Designing a nanobody against a blue copper domain protein

The target is a blue (type 1) copper domain-containing protein from Chloroflexota.

Target sequence: MFVFKKMYAGLIAVGLLLTACGGQTAAKVENVTITLTEFGVKSSVTDFKVGIPYRFNVTNNGSIAHEIMLMPPLTEDAIGMGMDTGALDEMALAMIEADELTPGATKSFDYTFNETAPAGTLEFACHIPGHYEAGMNLPITVK

Starting nanobody, numbered sequentially along the chain: DVQLQASGGGSVQAGGSLRLSCVASQNVSSFIVLGWYRQVPGSQRERVALIIDDYIEYAGSVEGRFTISRDNAKNSIYLQMNNLKPEDSAVYYCRAIDKRDYWGQGTQVTVSS

Every structure here is computed, and every gain or loss is a calculated estimate rather than a measurement.

1. What does leucine in place of Val33, in the binder's CDR1, do?

Prediction: The design outperforms the starting nanobody in silico. Val33 lies against the target's Gly130, whereas leucine reaches Glu133 and Ala134 in the nearby helix. The binder's Ile32 also picks up the target's Pro129, and its Arg95 gains a hydrogen bond to the backbone of target Glu133. The longer nonpolar side chain probably fits this patch better. Leu33 is carried forward.

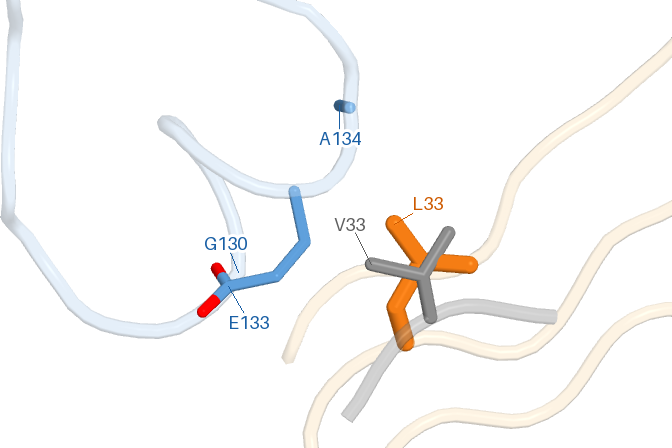
Leucine in place of Val33 near Gly130, Glu133 and Ala134, with the old side chain gray, the new one orange and target residues blue. Throughout, dashed lines are the polar contacts of just the one model drawn; the text goes by what most predictions agree on, which may be fewer bonds.

2. How does the binder fare with leucine in place of Ile52 and phenylalanine in place of Tyr55, both in CDR2?

Prediction: It underperforms the best design so far in silico. Leu52 keeps isoleucine's contacts with the target's Phe39 and Gly130 and adds His131. Phe55 still rests on the target's Glu38, Phe39 and Ile64, but without a hydroxyl it loses tyrosine's hydrogen bonds to Glu38 and Ser63. The binder's Leu33 also leaves target Glu133. Either swap could be responsible.

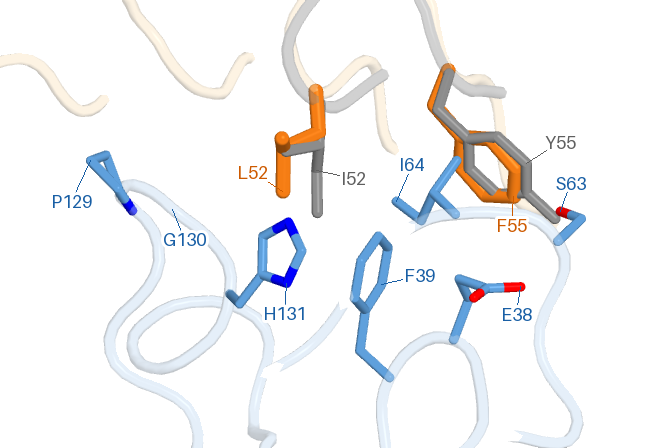
Leucine in place of Ile52 and phenylalanine in place of Tyr55, with target Glu38, Phe39, Ser63, Ile64 and His131.

3. What about valine in place of Leu33 together with leucine in place of Ile52?

Prediction: In silico, this pair underperforms by a wide margin. No reliable bound arrangement emerges, so there are no new contacts to inspect. Returning to valine presumably gives up the reach to the target's Glu133 and Ala134, while leucine changes the shape presented to its Phe39 and Gly130.

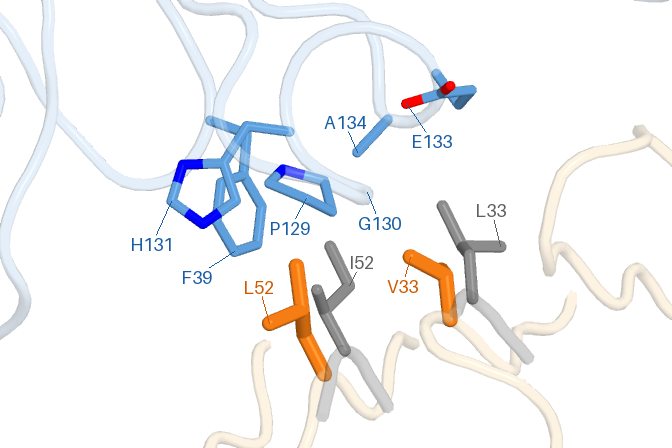
Valine in place of Leu33 and leucine in place of Ile52, with target Phe39, Gly130, Glu133 and Ala134.

4. What follows from glutamate in place of Leu33 and, in CDR3, asparagine in place of Ile97?

Prediction: The design greatly underperforms in silico, and its placement is uncertain. Both original side chains are nonpolar and lie against the target's Glu133. Polar replacements may pack poorly there, and glutamate could add charge repulsion.

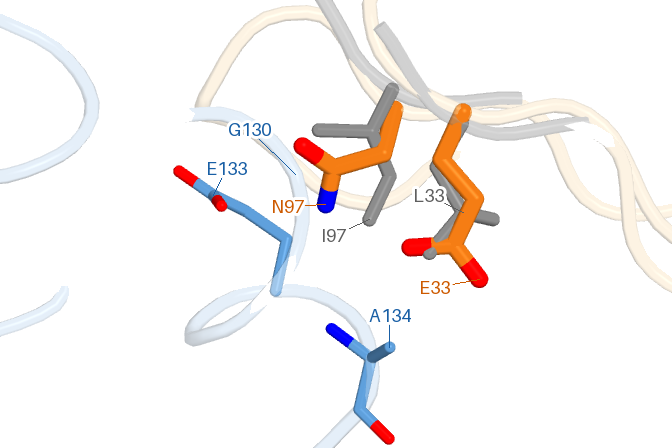
Glutamate in place of Leu33 and asparagine in place of Ile97, beside target Gly130, Glu133 and Ala134.

5. What is the effect of threonine in place of Ile52 alone?

Prediction: This swap badly underperforms in silico, leaving no dependable model of the complex. Isoleucine covers the target's Phe39 and Gly130. Threonine is similarly branched but smaller and more polar, and with these particular neighbours it may supply too little packing.

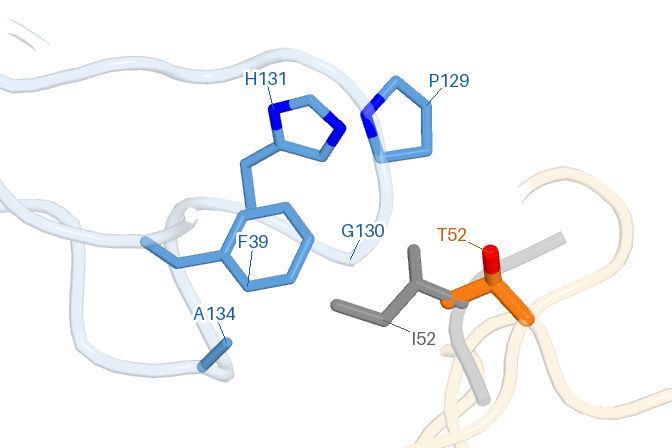
Threonine in place of Ile52, laid onto the earlier design's pose near target Phe39, Pro129, Gly130 and His131.

6. What happens with valine in place of Ile32, tyrosine in place of Leu50 and phenylalanine in place of Tyr55?

Prediction: The combination underperforms in silico. The shorter Val32 keeps the target's Pro129 but loses Gly130, and the binder's Ile52 loses Gly130 too, although Leu33 now touches it. Tyr50 retains target Phe39 and adds Ala134, while Phe55 again forfeits the hydrogen bonds to target Glu38 and Ser63. The new contacts apparently fail to offset the losses.

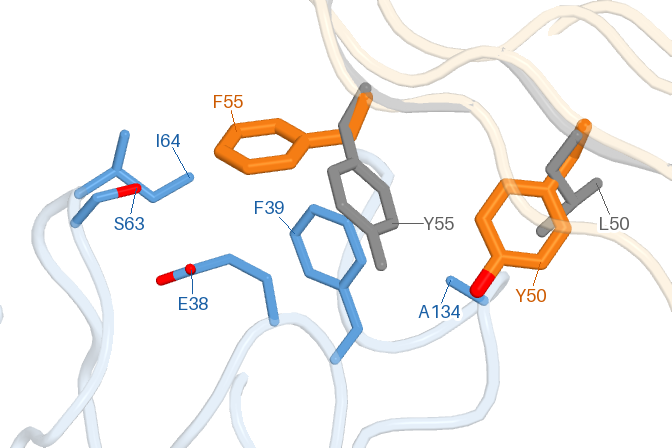
Tyrosine in place of Leu50 and phenylalanine in place of Tyr55, with the old binder laid onto the new pose near target Glu38, Phe39, Ser63 and Ala134.

7. How do valine in place of Tyr55 and valine in place of Ile97 work together?

Prediction: The design outperforms the best design so far in silico. Val55 keeps the target's Phe39 and Ile64 but gives up Glu38 and the hydrogen bonds. Val97 touches target Glu133, as isoleucine does, and the binder's Leu50 loses target Phe39. These contacts do not explain the gain, but they show that tyrosine's hydrogen bonds are dispensable here. Both valines are carried forward.

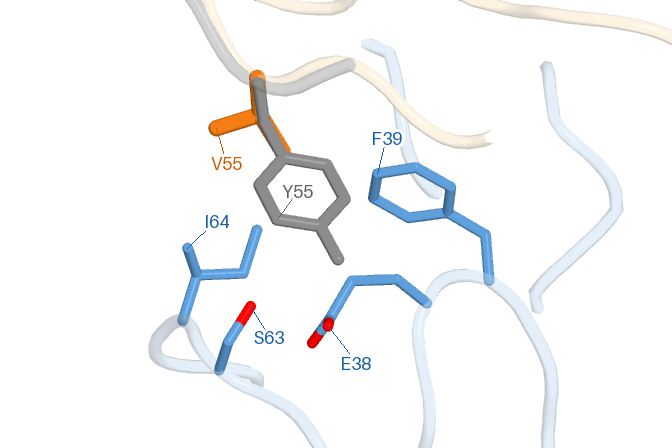
Valine in place of Tyr55, with target Glu38, Phe39, Ser63 and Ile64.

8. What comes of phenylalanine in place of Leu33, tyrosine in place of Arg95 and arginine in place of Asp98?

Prediction: The result heavily underperforms in silico, with no convincing fit to the target. The rings may crowd the target's Glu133 and Ala134, and tyrosine removes the arginine that hydrogen-bonds to the Glu133 backbone. Asp98 only grazes target Met81, so its swap is a less obvious suspect.

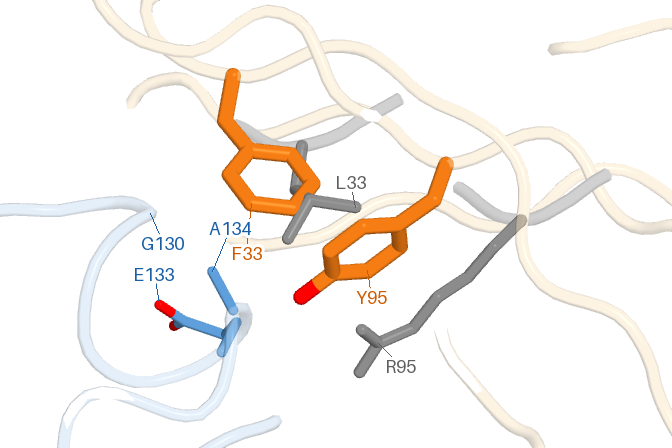
Phenylalanine in place of Leu33 and tyrosine in place of Arg95, near target Gly130, Glu133 and Ala134.

9. How does tyrosine in place of Leu33 fare by itself?

Prediction: It underperforms sharply in silico, and the complex cannot be modelled reliably. This time the loss belongs to position 33. A broad, rigid ring probably cannot occupy the space that leucine fills against the target's Glu133 and Ala134.

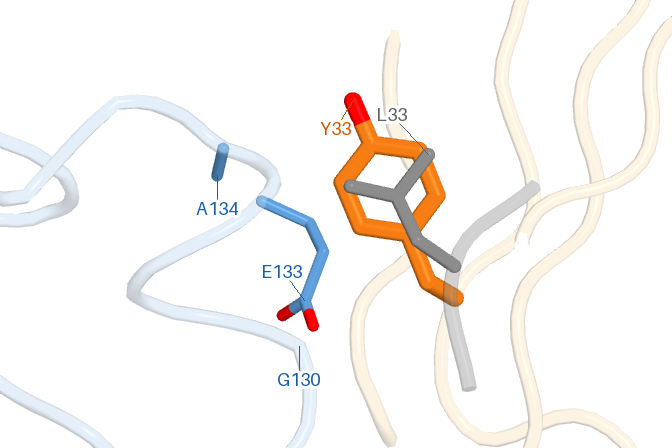
Tyrosine in place of Leu33, near target Gly130, Glu133 and Ala134.

10. What about tryptophan in place of Arg95 with glutamate in place of Asp98?

Prediction: In silico the design underperforms severely, with no clear binding position. Tryptophan is unlikely to reproduce the flexible arginine's hydrogen bond to the backbone of target Glu133. Lengthening the acid that brushes target Met81 seems milder, though the effects are not separated.

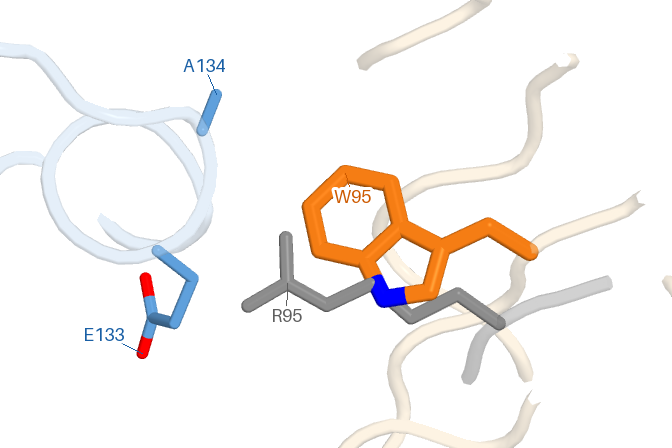
Tryptophan in place of Arg95, beside target Glu133 and Ala134.

11. What do tyrosine in place of Ile52 and histidine in place of Lys99 do?

Prediction: Together they greatly underperform in silico, and where the binder sits is unresolved. Tyrosine may be too bulky for isoleucine's spot against the target's Phe39 and Gly130. Histidine, shorter than lysine, could also lose the contact with target Met81.

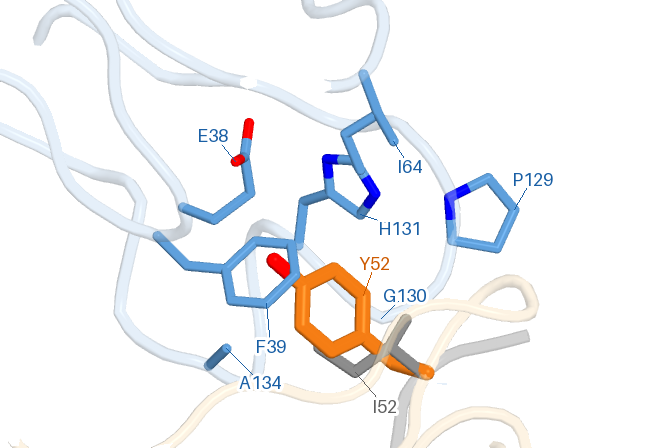
Tyrosine in place of Ile52, laid onto the earlier design's pose near target Phe39, Ile64, Gly130 and His131.

12. What results from threonine in place of Glu57, isoleucine in place of Arg95 and aspartate in place of Val97?

Prediction: This design underperforms by a large margin in silico and yields no trustworthy complex. Threonine alters a CDR2 contact with the target's Phe39. Isoleucine's side chain cannot hydrogen-bond to the backbone of target Glu133, and aspartate brings a like charge toward that glutamate. Any of these could contribute.

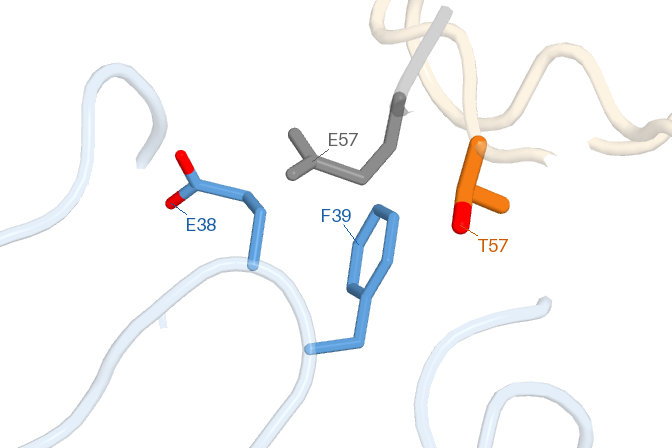
Threonine in place of Glu57, near target Glu38 and Phe39.

13. How does the binder respond to serine in place of Leu50, leucine in place of Ile52 and glutamate in place of Asp98?

Prediction: It underperforms in silico. The binder shifts on the target, and position 50 trades target Ala134 for Phe39. Leu52 leaves the target's Gly130 and spreads over Glu38, Phe39, Ile64, His131 and Ala134, while Glu98 skims Pro129 and Gly130 instead of Met81. The binder's Val55 exchanges target Ile64 for Glu38. Touching more of the target need not mean fitting it better.

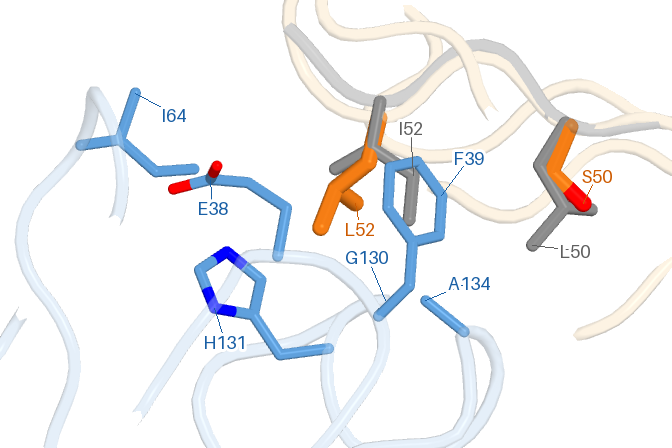
Serine in place of Leu50 and leucine in place of Ile52, with the old binder laid onto the new pose near target Phe39, Ile64, His131 and Ala134.

14. What happens with threonine in place of Ile52, asparagine in place of Asp54 and aspartate in place of Glu57?

Prediction: This design outperforms the best design so far in silico. Thr52 keeps the target's Phe39 and Gly130, Asp57 keeps Phe39, and position 54 has no lasting contact before or after. The binder's Asp53 now meets target Ile64 and hydrogen-bonds to His131. Its Leu50 regains target Phe39, though its Arg47 loses a hydrogen bond to the backbone of target Ala134. Shorter side chains may let CDR2 settle closer. Given design 5, threonine seems to depend on its surroundings, which now include Val55. All three swaps are carried forward.

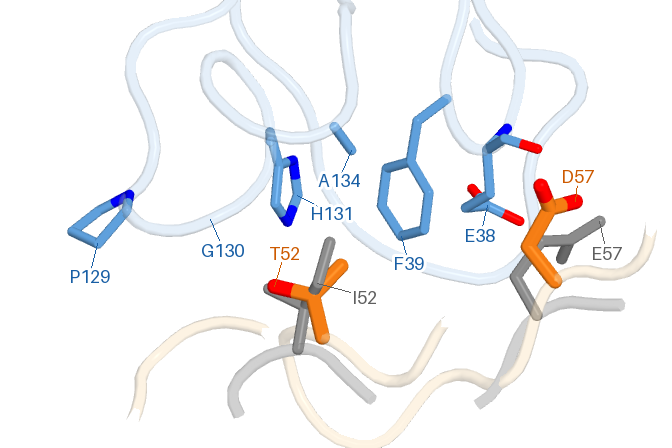
Threonine in place of Ile52 and aspartate in place of Glu57, with target Glu38, Phe39, Gly130 and His131.

15. What does lysine in place of Leu33 do?

Prediction: The swap strongly underperforms in silico, with no credible docking. A positive charge might seem suited to the target's Glu133, but the site there and at Ala134 appears to need leucine's branched, nonpolar shape.

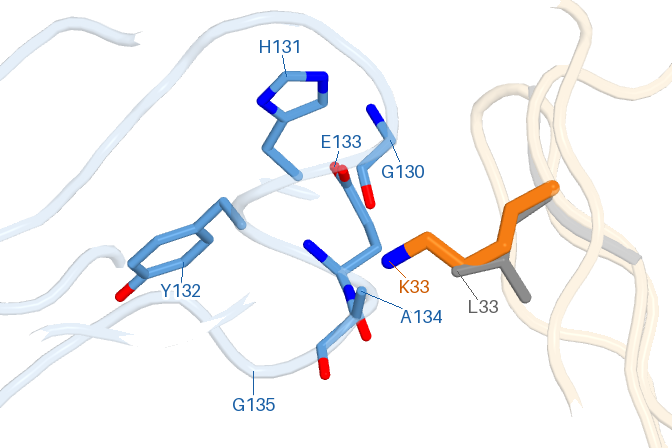
Lysine in place of Leu33, laid onto the earlier design's pose near target Gly130, Glu133 and Ala134.

16. What about methionine in place of Leu50, asparagine in place of Asp53 and arginine in place of Asp57?

Prediction: In silico, the design underperforms drastically and finds no well-defined position. Methionine changes the packing on the target's Phe39 and Ala134, asparagine may weaken the hydrogen bond to its His131, and arginine adds bulk and reverses the charge beside its Phe39. Their separate effects are unknown.

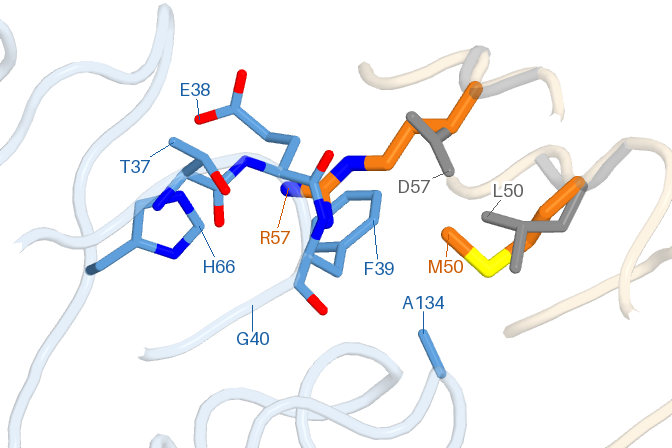
Methionine in place of Leu50 and arginine in place of Asp57, laid onto the earlier design's pose near target Glu38, Phe39 and Ala134.

Design 14 is the best overall, carrying Leu33, Thr52, Asn54, Val55, Asp57 and Val97. It far outperforms the starting nanobody in silico, although its predicted interface is only moderately certain.

Final sequence: DVQLQASGGGSVQAGGSLRLSCVASQNVSSFILLGWYRQVPGSQRERVALITDNVIDYAGSVEGRFTISRDNAKNSIYLQMNNLKPEDSAVYYCRAVDKRDYWGQGTQVTVSS

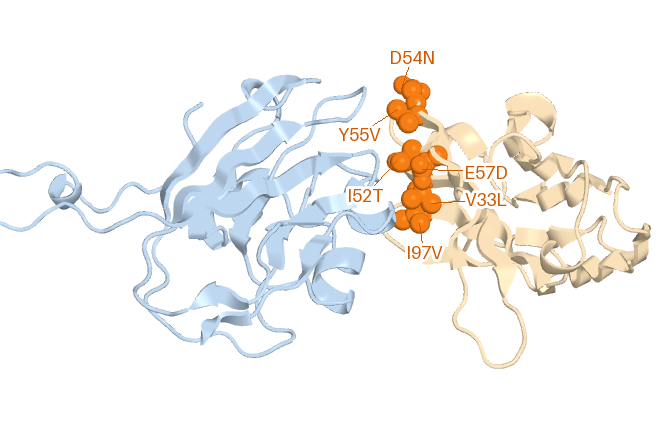
The whole final complex, with the target pale blue, the binder pale orange and side chains that differ from the start as orange spheres.

For the target's stretch from Pro129 to Ala134, the predictions favor nonpolar side chains of moderate size: the binder's Ile32 on Pro129 and Gly130, Leu33 on Glu133 and Ala134, and Val97 on Glu133. Leucine at 33 has the clearest support, since tyrosine and lysine each do far worse alone.

Around the target's Phe39 and Ile64, they favor a compact CDR2, with Leu50, Thr52, Val55 and Asp57 in combination. They also favor keeping the binder's Asp53 and Arg95, which hydrogen-bond to target His131 and the Glu133 backbone, although neither is tested alone.

The predictions argue against rings or charges at binder position 33, and against threonine at 52 without its accompanying swaps. More tentatively, because the evidence comes from combined swaps, they discourage leucine or tyrosine at 52, phenylalanine at 55, polar residues at 97 and replacing Arg95.